# Maturing a minibinder against an antibiotic biosynthesis monooxygenase, one round at a time

The target is an antibiotic biosynthesis monooxygenase: MRAMTVVKFKPKPGMEEEFEALYKSLKREFDGLRRMSLVKSTDGGYFGVGEWDSFDHLVAARQAMQDNLDKFRHTLSSFSEDMGVTDAMSGNVAFRWKFDGAVNGQ

The starting minibinder: MDFSGLSPEEKDEVYEELAEQIFALARRVANRSDNPEYRRFARAVLRQGHIFLKSLEELQKILDKLQRMAAELQ

This is the structural model for those sequences.
Amino acid sequence: MRAMTVVKFKPKPGMEEEFEALYKSLKREFDGLRRMSLVKSTDGGYFGVGEWDSFDHLVAARQAMQDNLDKFRHTLSSFSEDMGVTDAMSGNVAFRWKFDGAVNGQ
Amino acid sequence: MDFSGLSPEEKDEVYEELAEQIFALARRVANRSDNPEYRRFARAVLRQGHIFLKSLEELQKILDKLQRMAAELQ
Repeated sequence: MRAMTVVKFKPKPGMEEEFEALYKSLKREFDGLRRMSLVKSTDGGYFGVGEWDSFDHLVAARQAMQDNLDKFRHTLSSFSEDMGVTDAMSGNVAFRWKFDGAVNGQ
Repeated sequence: MDFSGLSPEEKDEVYEELAEQIFALARRVANRSDNPEYRRFARAVLRQGHIFLKSLEELQKILDKLQRMAAELQ
């Protein structure tokens, strides 16, 4: 059963480019990782979206993903004292719609 | 608490212990608290799955907060 994560980040003012550069530069050679995107939110924050072959693959990558976070943690503001520099959710994909492919501009 | 001296294996063990306690308390607070802010916080913790991107220090703070909330249950 596929799994997905959504992780919100809030770079410190003036550190957005450094955050993006570090985030893009990190190795993500995790078993079962299918896709990962970094999205710039319309409110000025960011969120990363990951899709995995299973929730077990996601859990198995936990330590390596924490090691990656530590490499760019200094660019981030806290969301709150209690939640730290990430605000995340994850779960099993209950259903996935498949649509016909995207149309390249002609 | 200072976790910086732990091996990777020791960090995983501490994580599993913290996560177990955090989820147990969050379920109790979400199900039993009369305080809507406490229920909201507890549900936010539960939606993060294994809380896999929190540092051990951050997890300890979450646990401490849930313990205070749980102490008000009855």

Every structure here is a computer prediction, and each verdict on binding was read from those modelled interfaces, not from an experiment.

## Round 1: S55Y

The first parent, meaning the best design so far, was the starting minibinder itself. S55 sat in the loop between the binder's second and third helices. The mutation put a large aromatic ring where there had been a small hydroxyl group. What S55 touched could not be said, because the model did not settle on one way of docking the parent.

There was no predicted change in binding, and the parent stayed. Y55 did not give a dependable docked position either, so there were no contacts from which to explain the result.

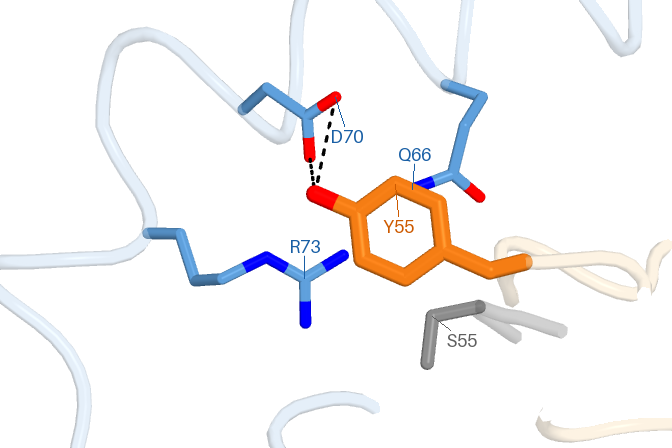
Close-up of S55Y, with the old side chain in gray, the new one in orange and the target's Q66, D70 and R73 in blue. These views use one predicted model apiece and draw its polar contacts as dashes; only those that persist from model to model count as bonds in the text.

## Round 2: D12E

D12 lay on the binder's first helix. The mutation kept the negative charge and made the side chain one carbon longer. The parent was still without a trustworthy pose, so D12 had no known partner.

D12E brought a predicted gain and became the new parent. E12 now formed a salt bridge with the target's R62. The likely reason is reach: the charge was the same, but the longer side chain may have been better able to meet the arginine.

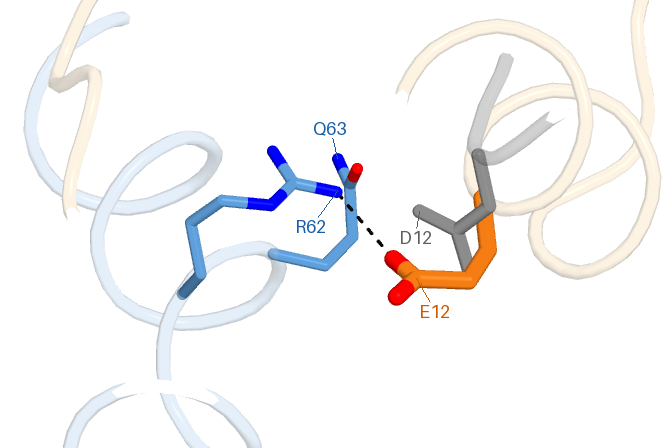
Close-up of D12E beside the target's R62 and Q63.

## Round 3: R47E

R47 opened the loop after the binder's second helix. In the parent it made a salt bridge with the target's D87, packed against M89, and shared a backbone-to-backbone hydrogen bond with S90. The mutation reversed its charge.

R47E was predicted to bind far more weakly, so the parent was kept. The model no longer placed the binder reliably, and no contact could be assigned to E47. A probable cause is charge: a glutamate here would face the acidic D87 and repel it, where the arginine had attracted it.

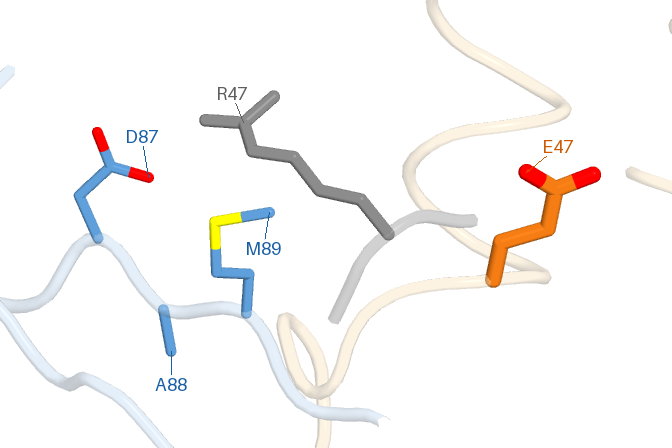
Close-up of R47E near the target's D87, A88 and M89.

## Round 4: G49H

G49 was in the same loop and had only a glancing contact with the target's F55 and S90. The mutation gave a residue with no side chain a sizeable imidazole ring.

Predicted binding held level, and the parent did not change. H49 made the same slight contact with F55 and S90 as the glycine had. The added ring apparently found nothing new to hold, which fits the flat result.

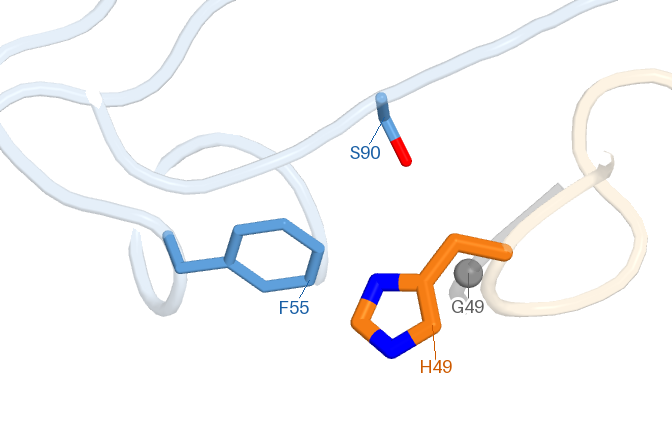
Close-up of G49H beside the target's F55 and S90.

## Round 5: E12D, L53A and K54R

Three mutations came together. E12 held its salt bridge with the target's R62. L53, in the loop, packed on V7 and M65, and its backbone hydrogen-bonded to T86. Next to it, K54 packed on M83, its side chain hydrogen-bonded to T86 and to the backbone of M83 and T86, and its own backbone bonded to Q66.

The combination was predicted to weaken binding, and the parent stayed. No dependable pose remained, so none of the three new residues could be given a contact. Trimming leucine to alanine removes greasy surface, which may have contributed, but the round cannot divide the loss among its mutations.

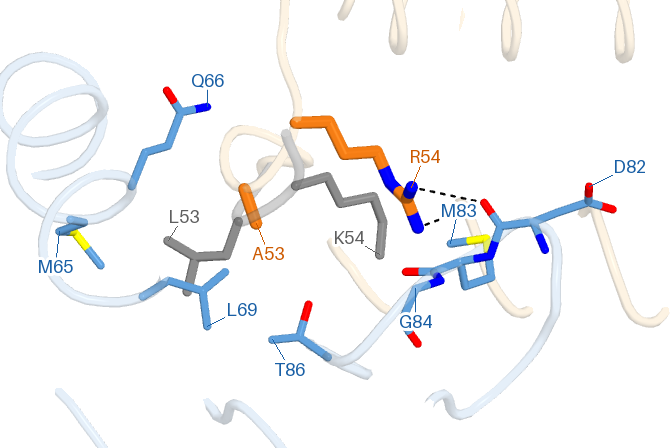
Close-up of L53A and K54R, with the target's M65, Q66, L69, D82, M83, G84 and T86.

## Round 6: H50R and K54M

H50, in the loop, packed on the target's F55 and V59. K54 still had the contacts described in the previous round. One mutation brought in a long, positively charged side chain; the other replaced a charged one with a greasy one.

Together they were predicted to stabilize the complex by a large margin, and the pair became the new parent. R50 made a salt bridge with D87, packed on M83 and D87, and hydrogen-bonded through its side chain to the backbone of M83 and T86. Its backbone also paired with that of A88. M54 gave up the lysine's side-chain hydrogen bonds but kept the packing on M83 and the backbone bond to Q66.

Nearby contacts shifted too. V45 now packed on M83, the side chain of R47 reached the backbone of A88, and Q48 took over the backbone pairing with S90 that R47 had lost. Q48 no longer packed on A88, and L53 lost its backbone bond to T86. The new charge pair with D87 is a plausible source of the gain, though the two mutations were never separated.

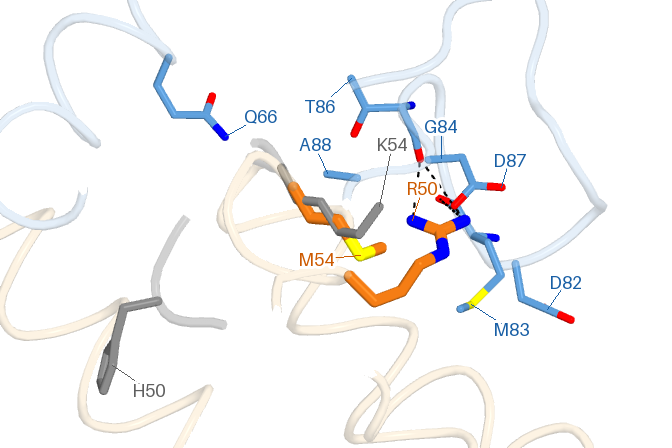
Close-up of H50R and K54M, with the target's Q66, D82, M83, G84, T86, D87 and A88.

## Round 7: E12D, L53N and M54K

E12 paired with the target's R62. L53 packed on V7 and M65, with its backbone now hydrogen-bonded to Q66. M54 packed on M83 and also held Q66 through its backbone. The mutations shortened the acid, made the leucine polar and restored the lysine at 54.

The result was a large predicted loss, and the parent was retained. The docked arrangement was no longer reliable, leaving no contacts to assign to D12, N53 or K54. Polar asparagine is a poor match for the greasy surroundings of L53, which may be part of the answer, but the three effects cannot be told apart.

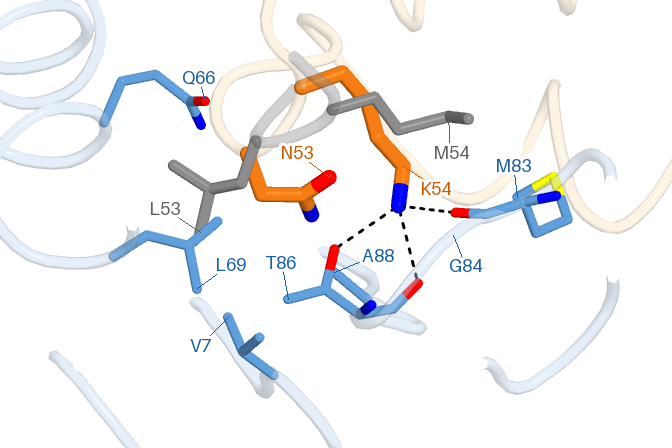
Close-up of L53N and M54K, with the target's V7, Q66, L69, M83, G84, T86 and A88.

## Round 8: Y15D

Y15, on the first helix, packed on the target's R62. The mutation replaced its broad aromatic ring with a short, negatively charged side chain.

Y15D was predicted to destabilize the complex severely, and the parent stayed. No trustworthy pose was left. An acid might have been expected to suit an arginine, but here it did not make up for the tyrosine. The lost aromatic surface is the likelier explanation.

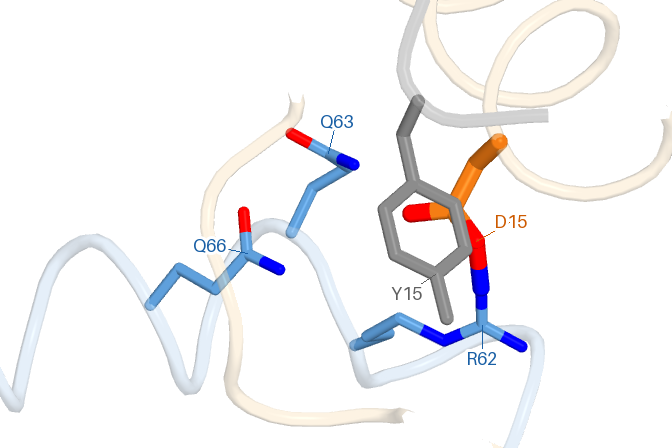
Close-up of Y15D near the target's R62, Q63 and Q66.

## Round 9: V14A, I62L and Q74N

V14, on the first helix, and Q74, at the chain's end, had no consistent contact with the target. I62, on the third helix, packed on the target's D82. All three mutations were mild: a smaller greasy residue, a rearranged one and a shortened amide.

They left predicted binding essentially unchanged, and the parent remained. A14 and N74 were as uninvolved as their predecessors, while L62 packed on M83 instead of D82. Leucine and isoleucine are equal in size and similarly greasy, so a small effect from that swap is unsurprising.

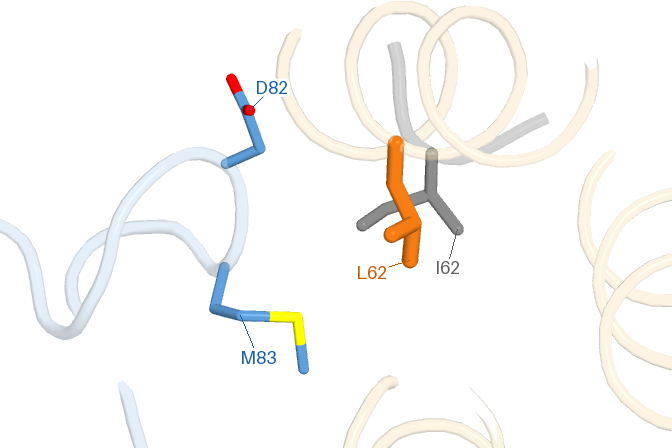
Close-up of I62L beside the target's D82 and M83.

## Round 10: S7T, I62L and M69D

I62L appeared again, this time with two other mutations. S7, just before the first helix, and M69, on the third, had no lasting contact with the target; I62 packed on D82.

This set was predicted to bind more tightly and became the new parent. L62 again moved its packing to M83, while T7 and D69 touched nothing consistently. Elsewhere, R50 lost its side-chain hydrogen bond to the backbone of M83, and K65 lost a salt bridge with D82. The contacts therefore do not explain the gain. I62L had also been part of a set that changed nothing, so the credit cannot be assigned to any one mutation.

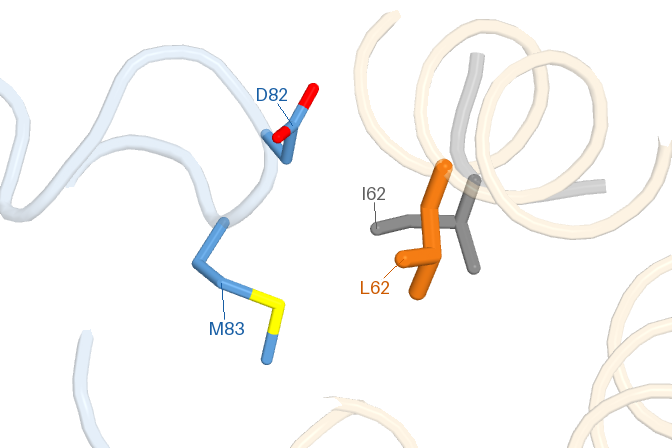
Close-up of I62L, from the set with S7T and M69D, beside the target's D82 and M83.

## Round 11: Y15W, R47H and L62R

Y15 packed on the target's R62. R47 paired with D87, packed on M89 and hydrogen-bonded through its side chain to the backbone of A88. The binder's L62 packed on M83.

Predicted binding fell sharply, and the parent was kept. W15 still packed on the target's R62, but H47 held no lasting contact, and the binder's new R62 only grazed D82 and M83. P8 gained a backbone hydrogen bond to Q63. Against that, V45 and R50 stopped packing on M83, and Q48 lost its backbone pairing with S90. Histidine is shorter than arginine and often uncharged, so a lost charge pair at D87 probably mattered, though not necessarily alone.

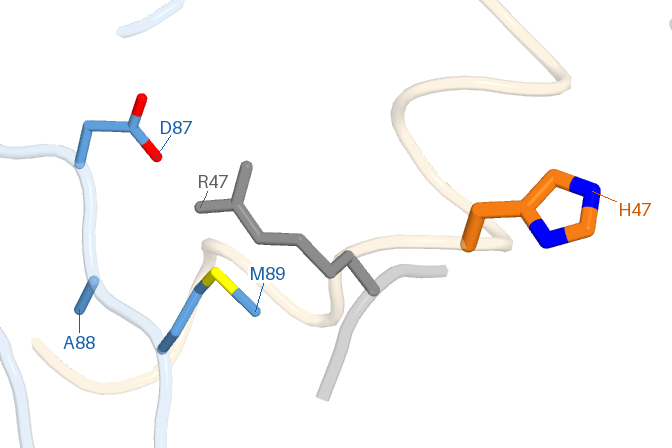
Close-up of R47H near the target's D87, A88 and M89.

## Round 12: F52E and M54V

F52, in the loop, packed on the target's L58, V59 and R62, and its backbone hydrogen-bonded to R62. M54 packed on M83 and held Q66 through its backbone. One mutation exchanged an aromatic ring for an acid; the other shortened a greasy side chain.

The pair was predicted to weaken binding drastically, and the parent stayed. Neither new residue could be placed with any certainty. A charged glutamate is a poor partner for L58 and V59, even with R62 close by, which probably accounts for some of the loss. The share due to M54V is unknown.

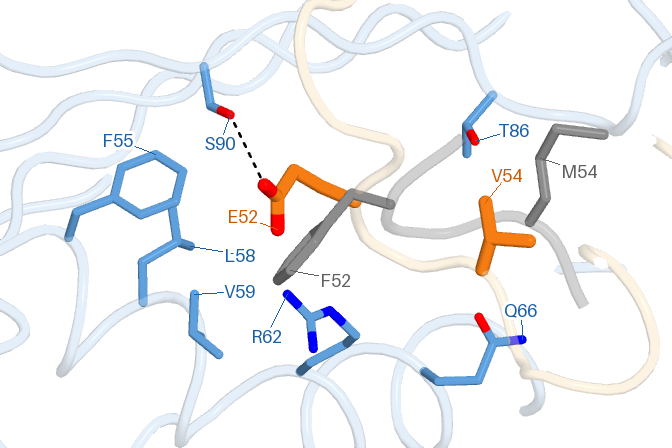
Close-up of F52E and M54V, with the target's F55, L58, V59, R62, Q66, T86 and S90.

## Round 13: E13A, E17S and L73I

E13 and E17 were on the first helix and L73 was near the end of the third. None had a persistent contact with the target. The mutations removed two negative charges and reshaped one greasy side chain.

The prediction did not move, nor did the parent. A13, S17 and I73 were equally remote from the interface, which is probably why they made no difference.

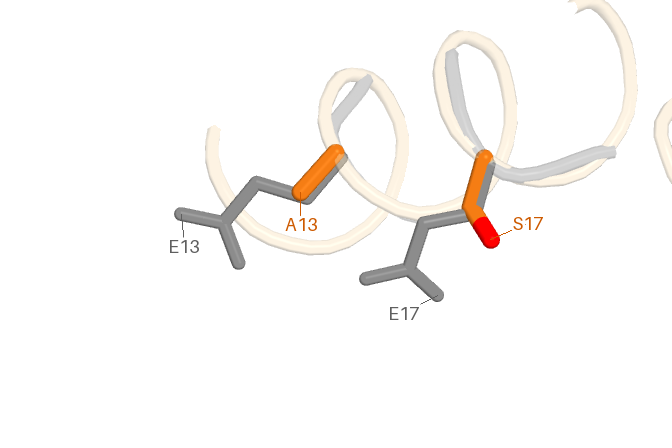
Close-up of E13A and E17S, where no target residue is near enough to be drawn.

## Round 14: P8D

P8, at the start of the first helix, just brushed the target's Q63. The mutation introduced a negative charge.

It made no predicted difference, and the parent stood. D8 packed more fully on Q63 but also came near the target's D67, which is negatively charged too. The extra contact and the repulsion may have offset each other.

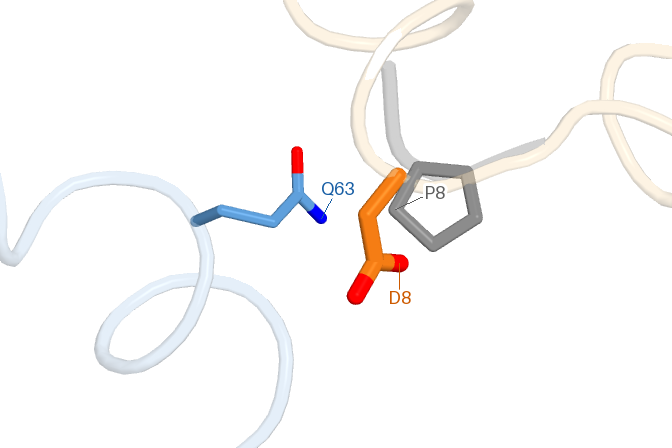
Close-up of P8D beside the target's Q63.

## Round 15: K11M

K11, one helical turn further on, also had just a light contact with Q63. The mutation exchanged its positive charge for a greasy side chain.

Once more binding was predicted to stay the same, with no change of parent. M11 lightly touched R62 and Q63. With so little contact before or after, the identity of this side chain seems to matter little.

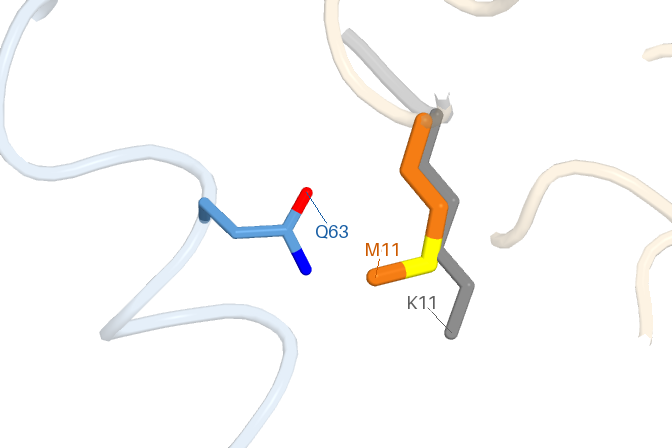
Close-up of K11M beside the target's Q63.

## Round 16: E58D

E58, on the third helix, made a salt bridge with the target's R73, packed on G84, and hydrogen-bonded through its side chain to the backbone of V85. The mutation kept the charge but shortened the side chain by one carbon.

E58D led to a predicted loss, and the parent was not replaced. D58 kept only a faint contact with G84. The shorter acid probably could not reach both R73 and V85.

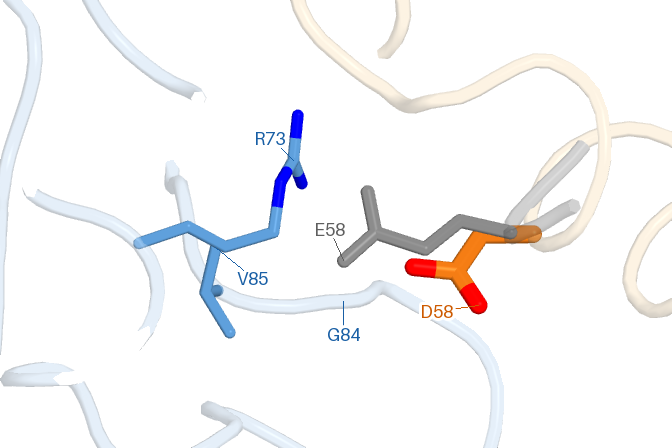
Close-up of E58D near the target's R73, G84 and V85.

## The best design

The overall best was the parent set in round 10, which carried S7T, D12E, H50R, K54M, I62L and M69D. It was predicted to bind far more tightly than the starting minibinder, and unlike that design it had a confidently modelled interface.

The best design: MDFSGLTPEEKEEVYEELAEQIFALARRVANRSDNPEYRRFARAVLRQGRIFLMSLEELQKLLDKLQRDAAELQ

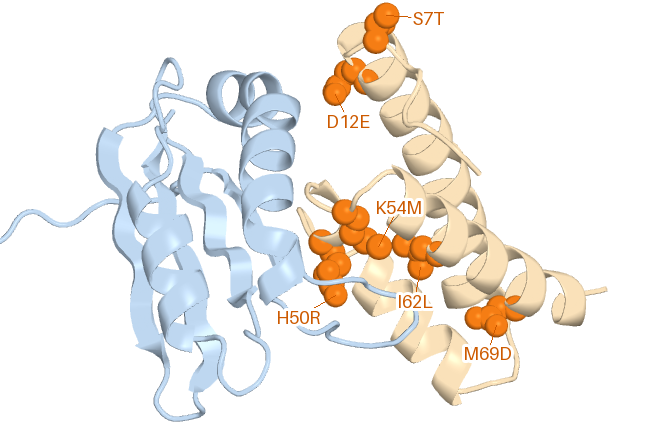
The whole final complex, with the target in pale blue, the binder in pale orange and the side chains that differ from the start as orange spheres.

## What this target wants from a binder

The predictions favor a loop, residues 47 to 54, that combines positive charge with greasy surface. Position 47 calls for arginine to pair with the target's D87: glutamate alone was very costly, and histidine appeared in a losing set. Arginine at 50 also pairs with D87, though it arrived together with K54M.

Position 52 appears to need an aromatic residue against L58 and V59, and position 53 a full-sized greasy one against V7 and M65. The evidence for both comes from combined mutations. Methionine at 54 suits M83, but its own contribution was never isolated.

On the helices, the length of the acid matters. Glutamate is favored over aspartate at 12, facing R62, and at 58, facing R73. Position 15 favors tyrosine over aspartate; tryptophan kept the contact with R62 but was seen only in a losing set. Position 62 accepts isoleucine or leucine, while arginine there remains doubtful.

What to avoid is an acid facing D87, a charge in place of the aromatic residues at 15 and 52, and shortened acids at 12 and 58. Positions 8, 11, 49 and 55 tolerated the single changes tried, so the predictions offer little reason to expect much from them.